Biochemist: How does a binder grip a helical surface that mixes exposed hydrophobic side chains with acidic ones? The former favor burial, while the latter are costly to strip of water without a polar partner.

Structural biologist: That is the problem at this site on the addiction module toxin RelE from Coriobacteriales, and our binder is a nanobody. Every structure and outcome here is computed, with no experimental support.

Biochemist: The target sequence is MHSCAVVYSPLALQDLDDIWDYIAVEQDNPAAAERIAEGILARIDLLSSFPESGTPLSSIYPLRSDYRFVVCGNYLAFYRFHQKVYIDRVLHRKRDYLQILLAK

The starting nanobody is QVQLQESGGGLVQAGGSLRLSCAASEHTSSLRVVGWFRQAPGKEREFVAAIRLSSGYTYYADSVKGRFTISRDNAKRTQYLQMSSLKPEDTAVYYCAAGNGPTLYFPKGDADYWGQGTQVTVSS

This is the structural model for those sequences.
Amino acid sequence: MHSCAVVYSPLALQDLDDIWDYIAVEQDNPAAAERIAEGILARIDLLSSFPESGTPLSSIYPLRSDYRFVVCGNYLAFYRFHQKVYIDRVLHRKRDYLQILLAK
Amino acid sequence: QVQLQESGGGLVQAGGSLRLSCAASEHTSSLRVVGWFRQAPGKEREFVAAIRLSSGYTYYADSVKGRFTISRDNAKRTQYLQMSSLKPEDTAVYYCAAGNGPTLYFPKGDADYWGQGTQVTVSS
């Protein structure tokens, strides 16, 4: 497959807004917010050509999961690939992301 | 579908003021950024101003900073562009724009929805 669609969940879009708002507003650094957000989006865009290039979550933790992730600086983009790339969350690497991803 | 309707354009003398309004035909909780672009004859469409709905953060093109102010009335689903100290160079068709995709800001991203445009003409 040479290119596939990348679809962002509502929560992933909110995660990106939260990241941008934290840096631009709380840290008063809109230039850094723009650069970091662009970097995250650019890294995720590569998945349209290389949808299986992310690290399977099951390769790191002893759990059954179809999640994969890619590293975007200090952030992780968690996704699943089922004909399309579904971006489920974009979370800081130091957060308790397993609880966030696997909690109901 | 979101449909955007601009109003408030017109003819104004240099140094004057004008207020543009843009209302959405229906509310959608998925909108994340709203704003304004403009296009002068023979030029490409350029970013003017935007407001991020989650934070209320506003940002402007350098050419309009200090002269234009964007604001939003969420209850009315309406954004406003207050234009002051207008110059002949501000003459353009002004387009209301909105986005709900992955793009976090208009200056480098595309808008998902566009209005039909309203003409602003600034005479010298």

Numbering runs sequentially along each chain, without an antibody scheme. In the first trial, nanobody Y105 in CDR3 lies against target W20, E34 and E38, hydrogen bonding to E38 and the E34 backbone. What does Y105S do?

Structural biologist: Predicted binding is improved, making this the current lead. Serine only grazes the glutamates, while binder S54 gains contact with target D17. The lost contacts don't explain the gain, though a smaller residue may let the loop settle better.

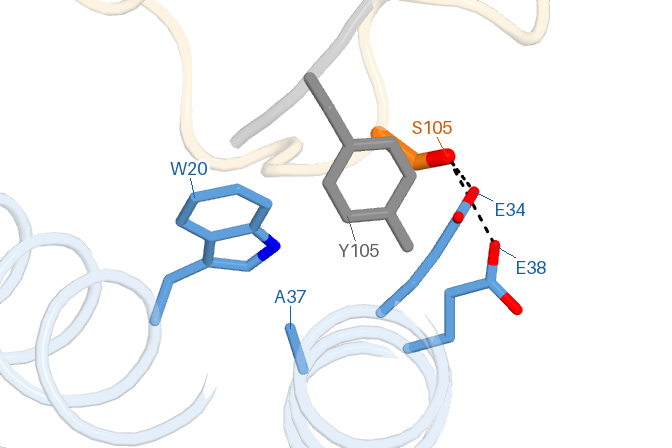
Y105S beside target W20, E34, A37 and E38, with the old side chain gray, the new one orange and target residues blue. Dashes in these pictures mark polar contacts in a single prediction; the text follows the consensus of the predictions, so the two can differ.

Biochemist: Next come Y57L and T103S. Binder Y57 in CDR2 rests on target W20 and V25, and T103 in CDR3 brushes target L41.

Structural biologist: The pair is predicted to be severely damaging. No reliable pose emerges, so there are no contacts to interpret, and neither substitution can be singled out.

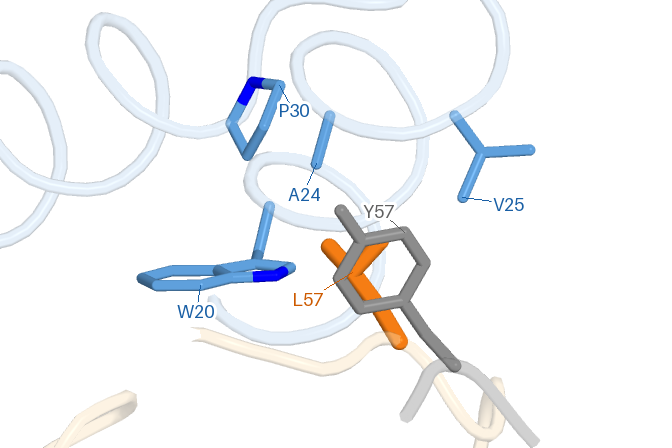
Y57L with target W20, A24, V25 and P30.

Biochemist: What about Y59F with L104F? In the current lead, Y59 in CDR2 touches target W20, and L104 in CDR3 has no stable partner.

Structural biologist: This is expected to enhance affinity, and both substitutions are carried forward. F59 stays against W20, while F104 reaches target L16, W20, A37 and L41. A large ring filling that hydrophobic patch is a plausible cause, although F59 may contribute.

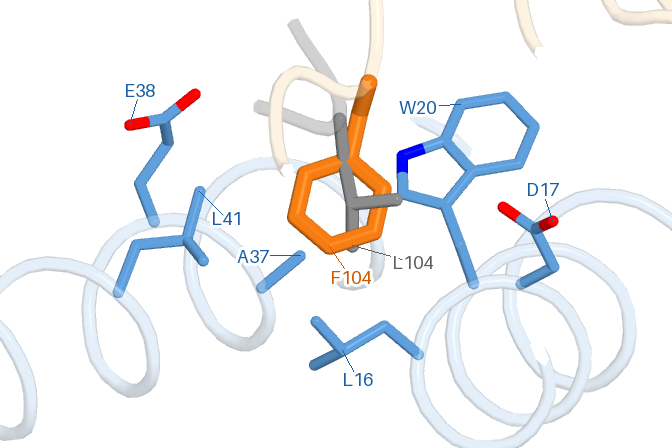
L104F among target L16, D17, W20, A37, E38 and L41.

Biochemist: Then F59Y restores the hydroxyl beside target W20, and K108Y replaces a CDR3 lysine lying against target E34.

Structural biologist: The modelled interaction gets much weaker. Y59 still meets W20 and Y108 still meets E34, so the contacts offer little explanation. Losing a positive charge near a glutamate might matter.

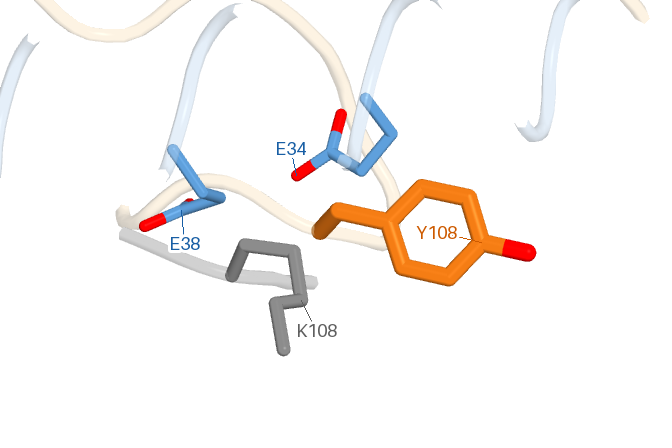
K108Y with target E34 and E38.

Biochemist: How do R32Y and S54T fare? Binder R32 in CDR1 touches target L13 and forms a salt bridge with D17. S54 in CDR2 touches D17 and hydrogen bonds to target D21.

Structural biologist: They underperform badly in silico. Y32 contacts L13 and hydrogen bonds to D17, but cannot offset its charge. T54 merely skims target Q14, and binder S55 loses D21. Weaker pairing with the aspartates is a likely cost.

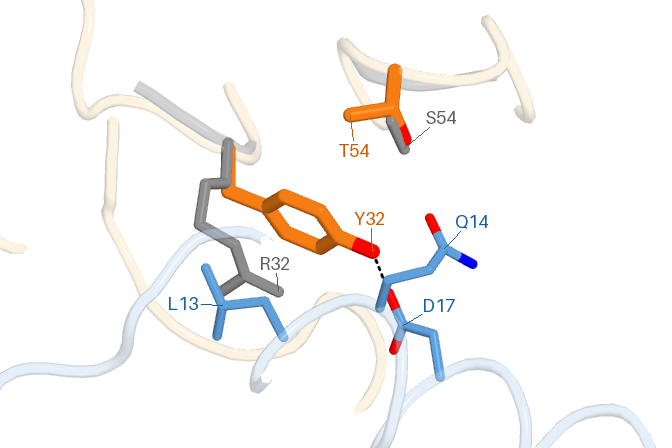
R32Y and S54T with target L13, Q14 and D17, the old binder overlaid on the new pose.

Biochemist: And K108Y alone, replacing the lysine against target E34?

Structural biologist: Predicted binding is sharply reduced, and the complex has no dependable pose. So in the current lead, this substitution is costly even without F59Y.

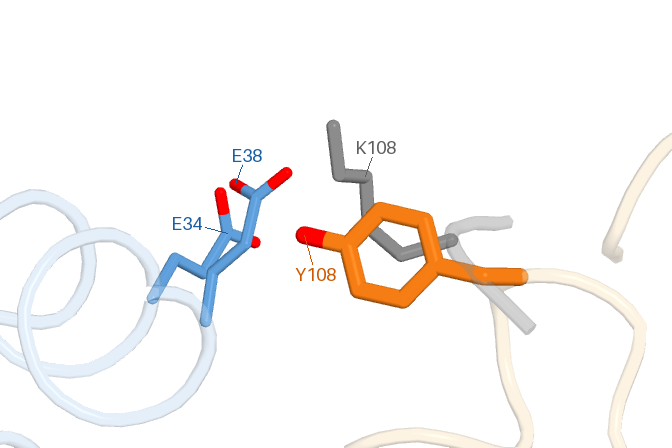
K108Y beside target E34 and E38.

Biochemist: Another trial combines F59V and K108H, at the binder positions touching target W20 and E34, respectively.

Structural biologist: That is expected to reduce affinity greatly. Neither new residue holds a steady contact, and binder F104 loses target W20, A37 and L41. The shorter side chains may leave the hydrophobic contacts around them unsupported.

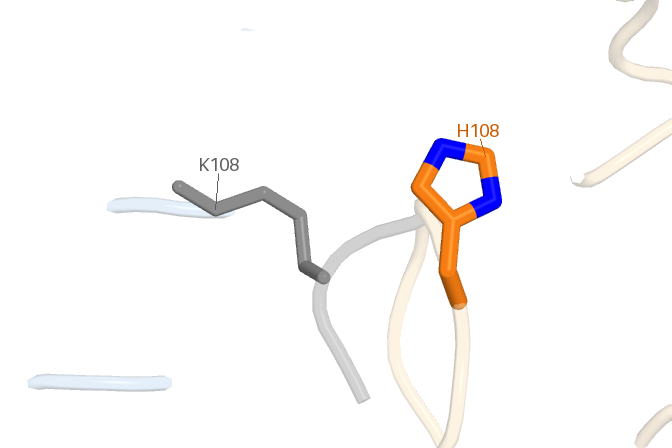
K108H, with the old binder overlaid on the new pose and no target residue near enough to draw.

Biochemist: What of S54T with F59R? The serine sits by target D17 and hydrogen bonds to D21, and the phenylalanine lies on W20.

Structural biologist: The combination is predicted to be highly damaging. R59 makes a salt bridge with target E34 but leaves W20, and T54 only brushes the aspartates. The new ion pair apparently cannot repay the lost ring contact and hydrogen bond.

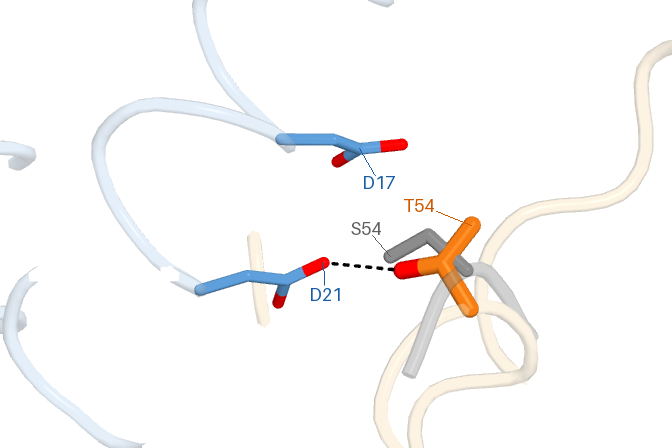
S54T with target D17 and D21.

Biochemist: Now R52K and Y57V, both in CDR2. Binder R52 forms salt bridges with target D17 and D21 and leans on W20, while Y57 touches W20 and P30.

Structural biologist: The modelled interaction weakens markedly. K52 pairs only with D21, V57 has no steady partner, and binder S54 and S55 lose their hydrogen bonds to D21. Arginine's broad guanidinium probably spans the aspartates better than lysine's amine, though the valine could share the blame.

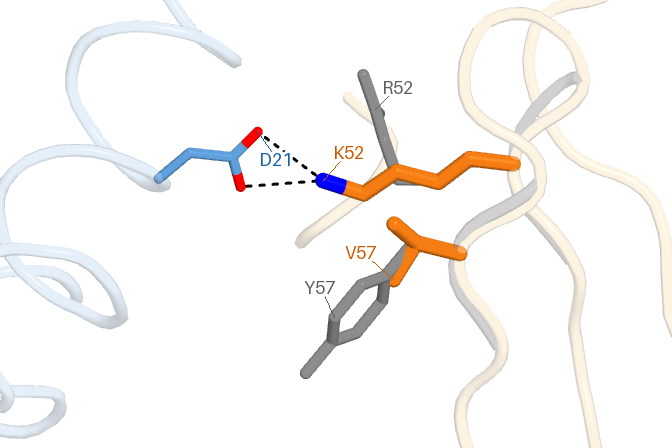
R52K and Y57V with target D21, the old binder overlaid on the new pose.

Biochemist: Suppose Y57S comes alone, removing the ring that touches target W20 and P30.

Structural biologist: It underperforms in silico. S57 makes no lasting contact. Binder T103 gains hydrogen bonds to target D17, but R52 loses W20 and S54 loses both aspartates. In this pose, the tyrosine seems to help seat CDR2.

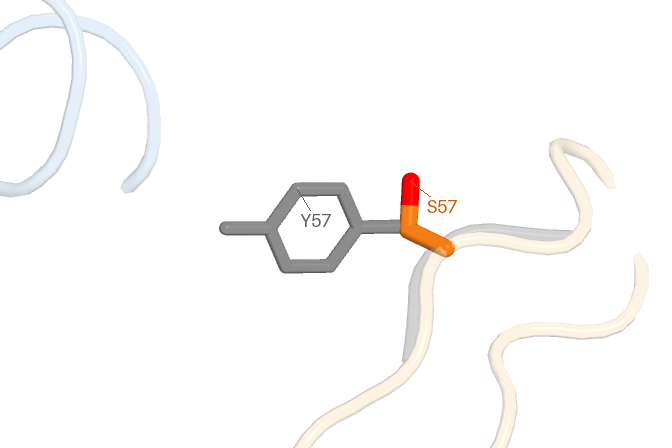
Y57S, with the old binder overlaid on the new pose and no target residue within drawing range.

Biochemist: Then come R32K and S55N. Binder R32 touches target L13 and pairs with D17, and S55 in CDR2 hydrogen bonds to D21.

Structural biologist: Predicted binding is greatly reduced. K32 keeps L13 but loses the salt bridge, and N55 scarcely reaches D21. Keeping the charge does not preserve the ion pair here, perhaps because reach and shape also matter.

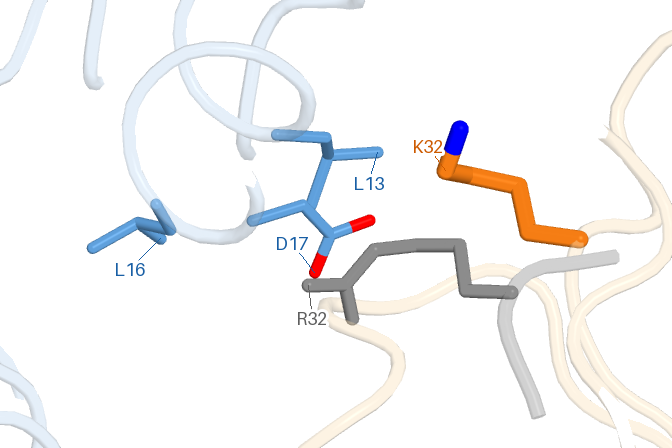
R32K with target L13, L16 and D17.

Biochemist: What happens with Y57D and F104M? Binder Y57 contacts target W20 and P30, while F104 covers L16, W20, A37 and L41.

Structural biologist: These are expected to reduce affinity. D57 sits near target D21, where like charges should repel. M104 keeps most of the patch but loses L16, so less complete filling may also contribute.

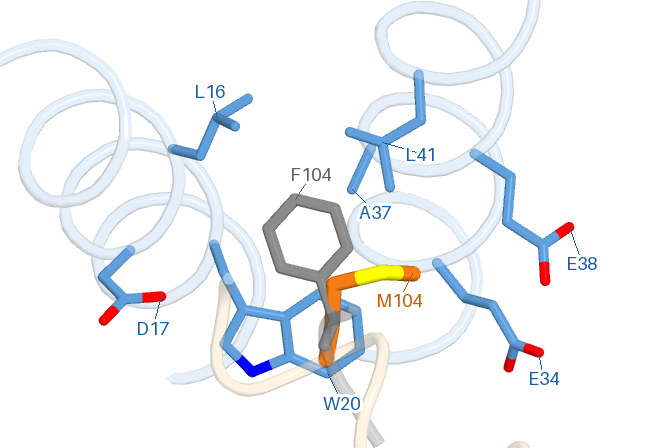
F104M among target L16, D17, W20, E34, A37, E38 and L41.

Biochemist: How about P107I with K108Y? Binder P107 in CDR3 has no steady contact, and K108 lies against target E34.

Structural biologist: This pair outperforms in silico and becomes the current lead. The pose shifts: I107 rests on target W20, and Y108 hydrogen bonds to W20 while touching E34. Binder P102 gains target L13 and L16, while R52 leaves W20 and S54 leaves the aspartates. K108Y alone is heavily disfavored in the same background, so replacing proline probably lets the loop accommodate tyrosine. P107I alone is untested.

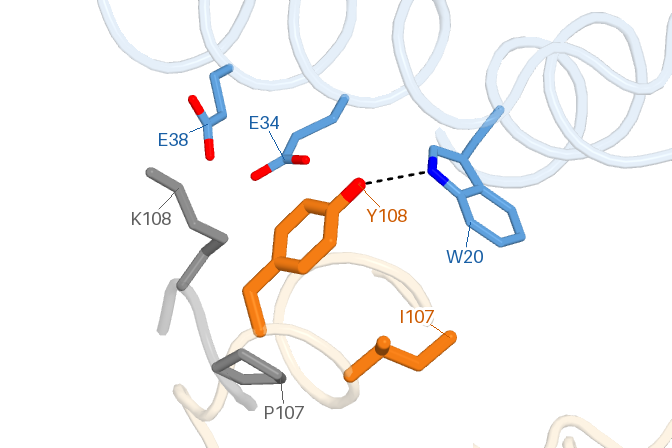
P107I and K108Y with target W20, E34 and E38.

Biochemist: Next are R32P and R52G. Binder R32 touches target L13 and pairs with D17, and R52 pairs with D17 and D21.

Structural biologist: The modelled interaction gets far weaker. P32 retains L13, but G52 contacts nothing steadily. Binder Y57 picks up the aspartates and hydrogen bonds to target D18, which apparently cannot replace the salt bridges. Proline and glycine could also disturb the loops.

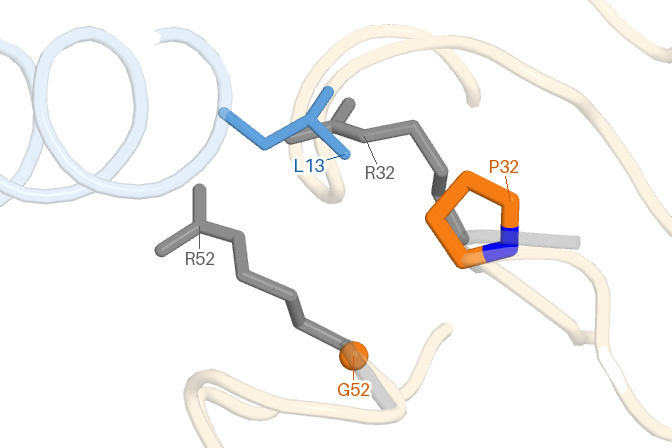
R32P and R52G with target L13, the old binder overlaid on the new pose.

Biochemist: And Y57S with D110K in CDR3? Neither binder residue has a steady target contact in the current lead.

Structural biologist: The pair is predicted to be advantageous and is carried forward. Neither new residue makes steady contact either, though binder Y108 gains target E38. Y57 has already left W20, which may make it dispensable now. Lysine might suit the acidic surface at a distance, but the contributions cannot be separated.

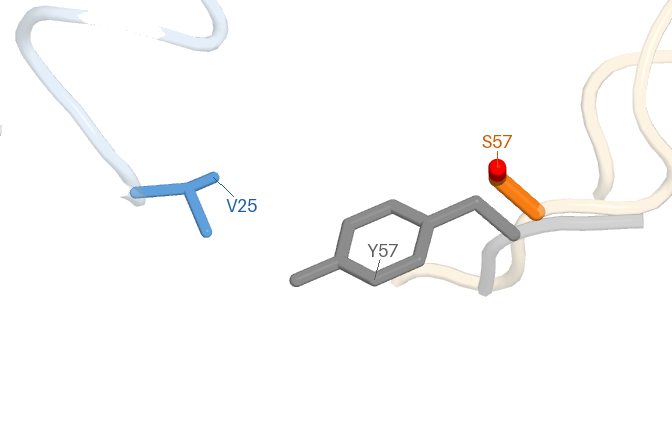
Y57S with target V25.

Biochemist: What about T103V with Y108F? Binder T103 hydrogen bonds to target D17 through its side chain and backbone. Y108 hydrogen bonds to W20 and touches E34 and E38.

Structural biologist: Predicted binding is drastically reduced, with no trustworthy pose. Each substitution removes a hydroxyl while roughly preserving shape, suggesting that at least one of those hydroxyls matters.

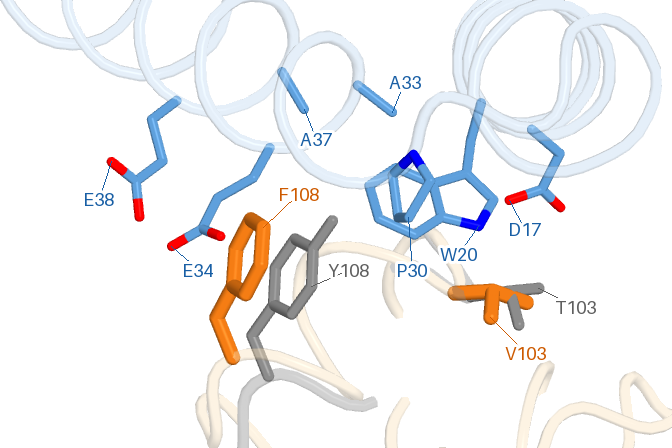
T103V and Y108F with target D17, W20, P30, A33, E34, A37 and E38.

Biochemist: Which design comes out best overall?

Structural biologist: The one carrying Y57S, Y59F, L104F, Y105S, P107I, K108Y and D110K. It far outperforms the start in silico, with a confidently predicted interface.

Its sequence is QVQLQESGGGLVQAGGSLRLSCAASEHTSSLRVVGWFRQAPGKEREFVAAIRLSSGSTFYADSVKGRFTISRDNAKRTQYLQMSSLKPEDTAVYYCAAGNGPTFSFIYGKADYWGQGTQVTVSS

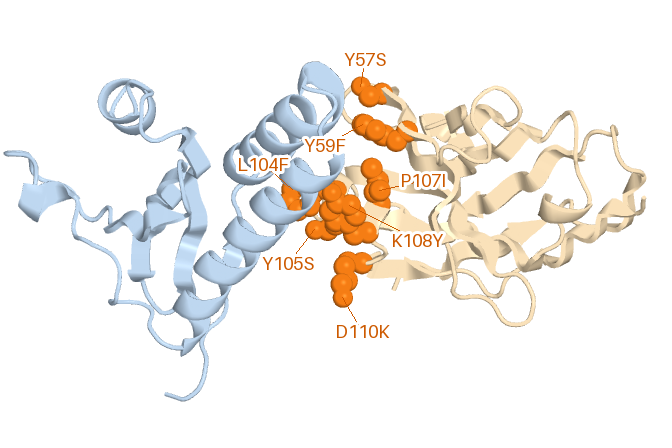
The whole final complex, with the target pale blue, the binder pale orange and side chains that differ from the start as orange spheres.

Biochemist: So what does this target want from a binder?

Structural biologist: The predictions favor hydrophobic cover next to well-placed polar partners. Binder F104 supplies a large ring over target L16, W20, A37 and L41. F59 and I107 add nonpolar contact with W20, and P102 covers L13 and L16. Y108 hydrogen bonds to W20 and lies along E34 and E38, but is favored only alongside I107.

For the aspartates, the models favor arginines at binder positions 32 and 52, with R32 pairing with target D17 and R52 with D17 and D21. T103 adds hydrogen bonds to D17. A small residue is preferred to tyrosine at 105, while the choice at 57 appears to depend on the pose.

The predictions argue against replacing either arginine, even with lysine, placing an acid near D21, giving up the rings at 59 or 104, or removing the hydroxyls at 103 and 108 together. Those warnings come from paired substitutions, so each position's share remains uncertain.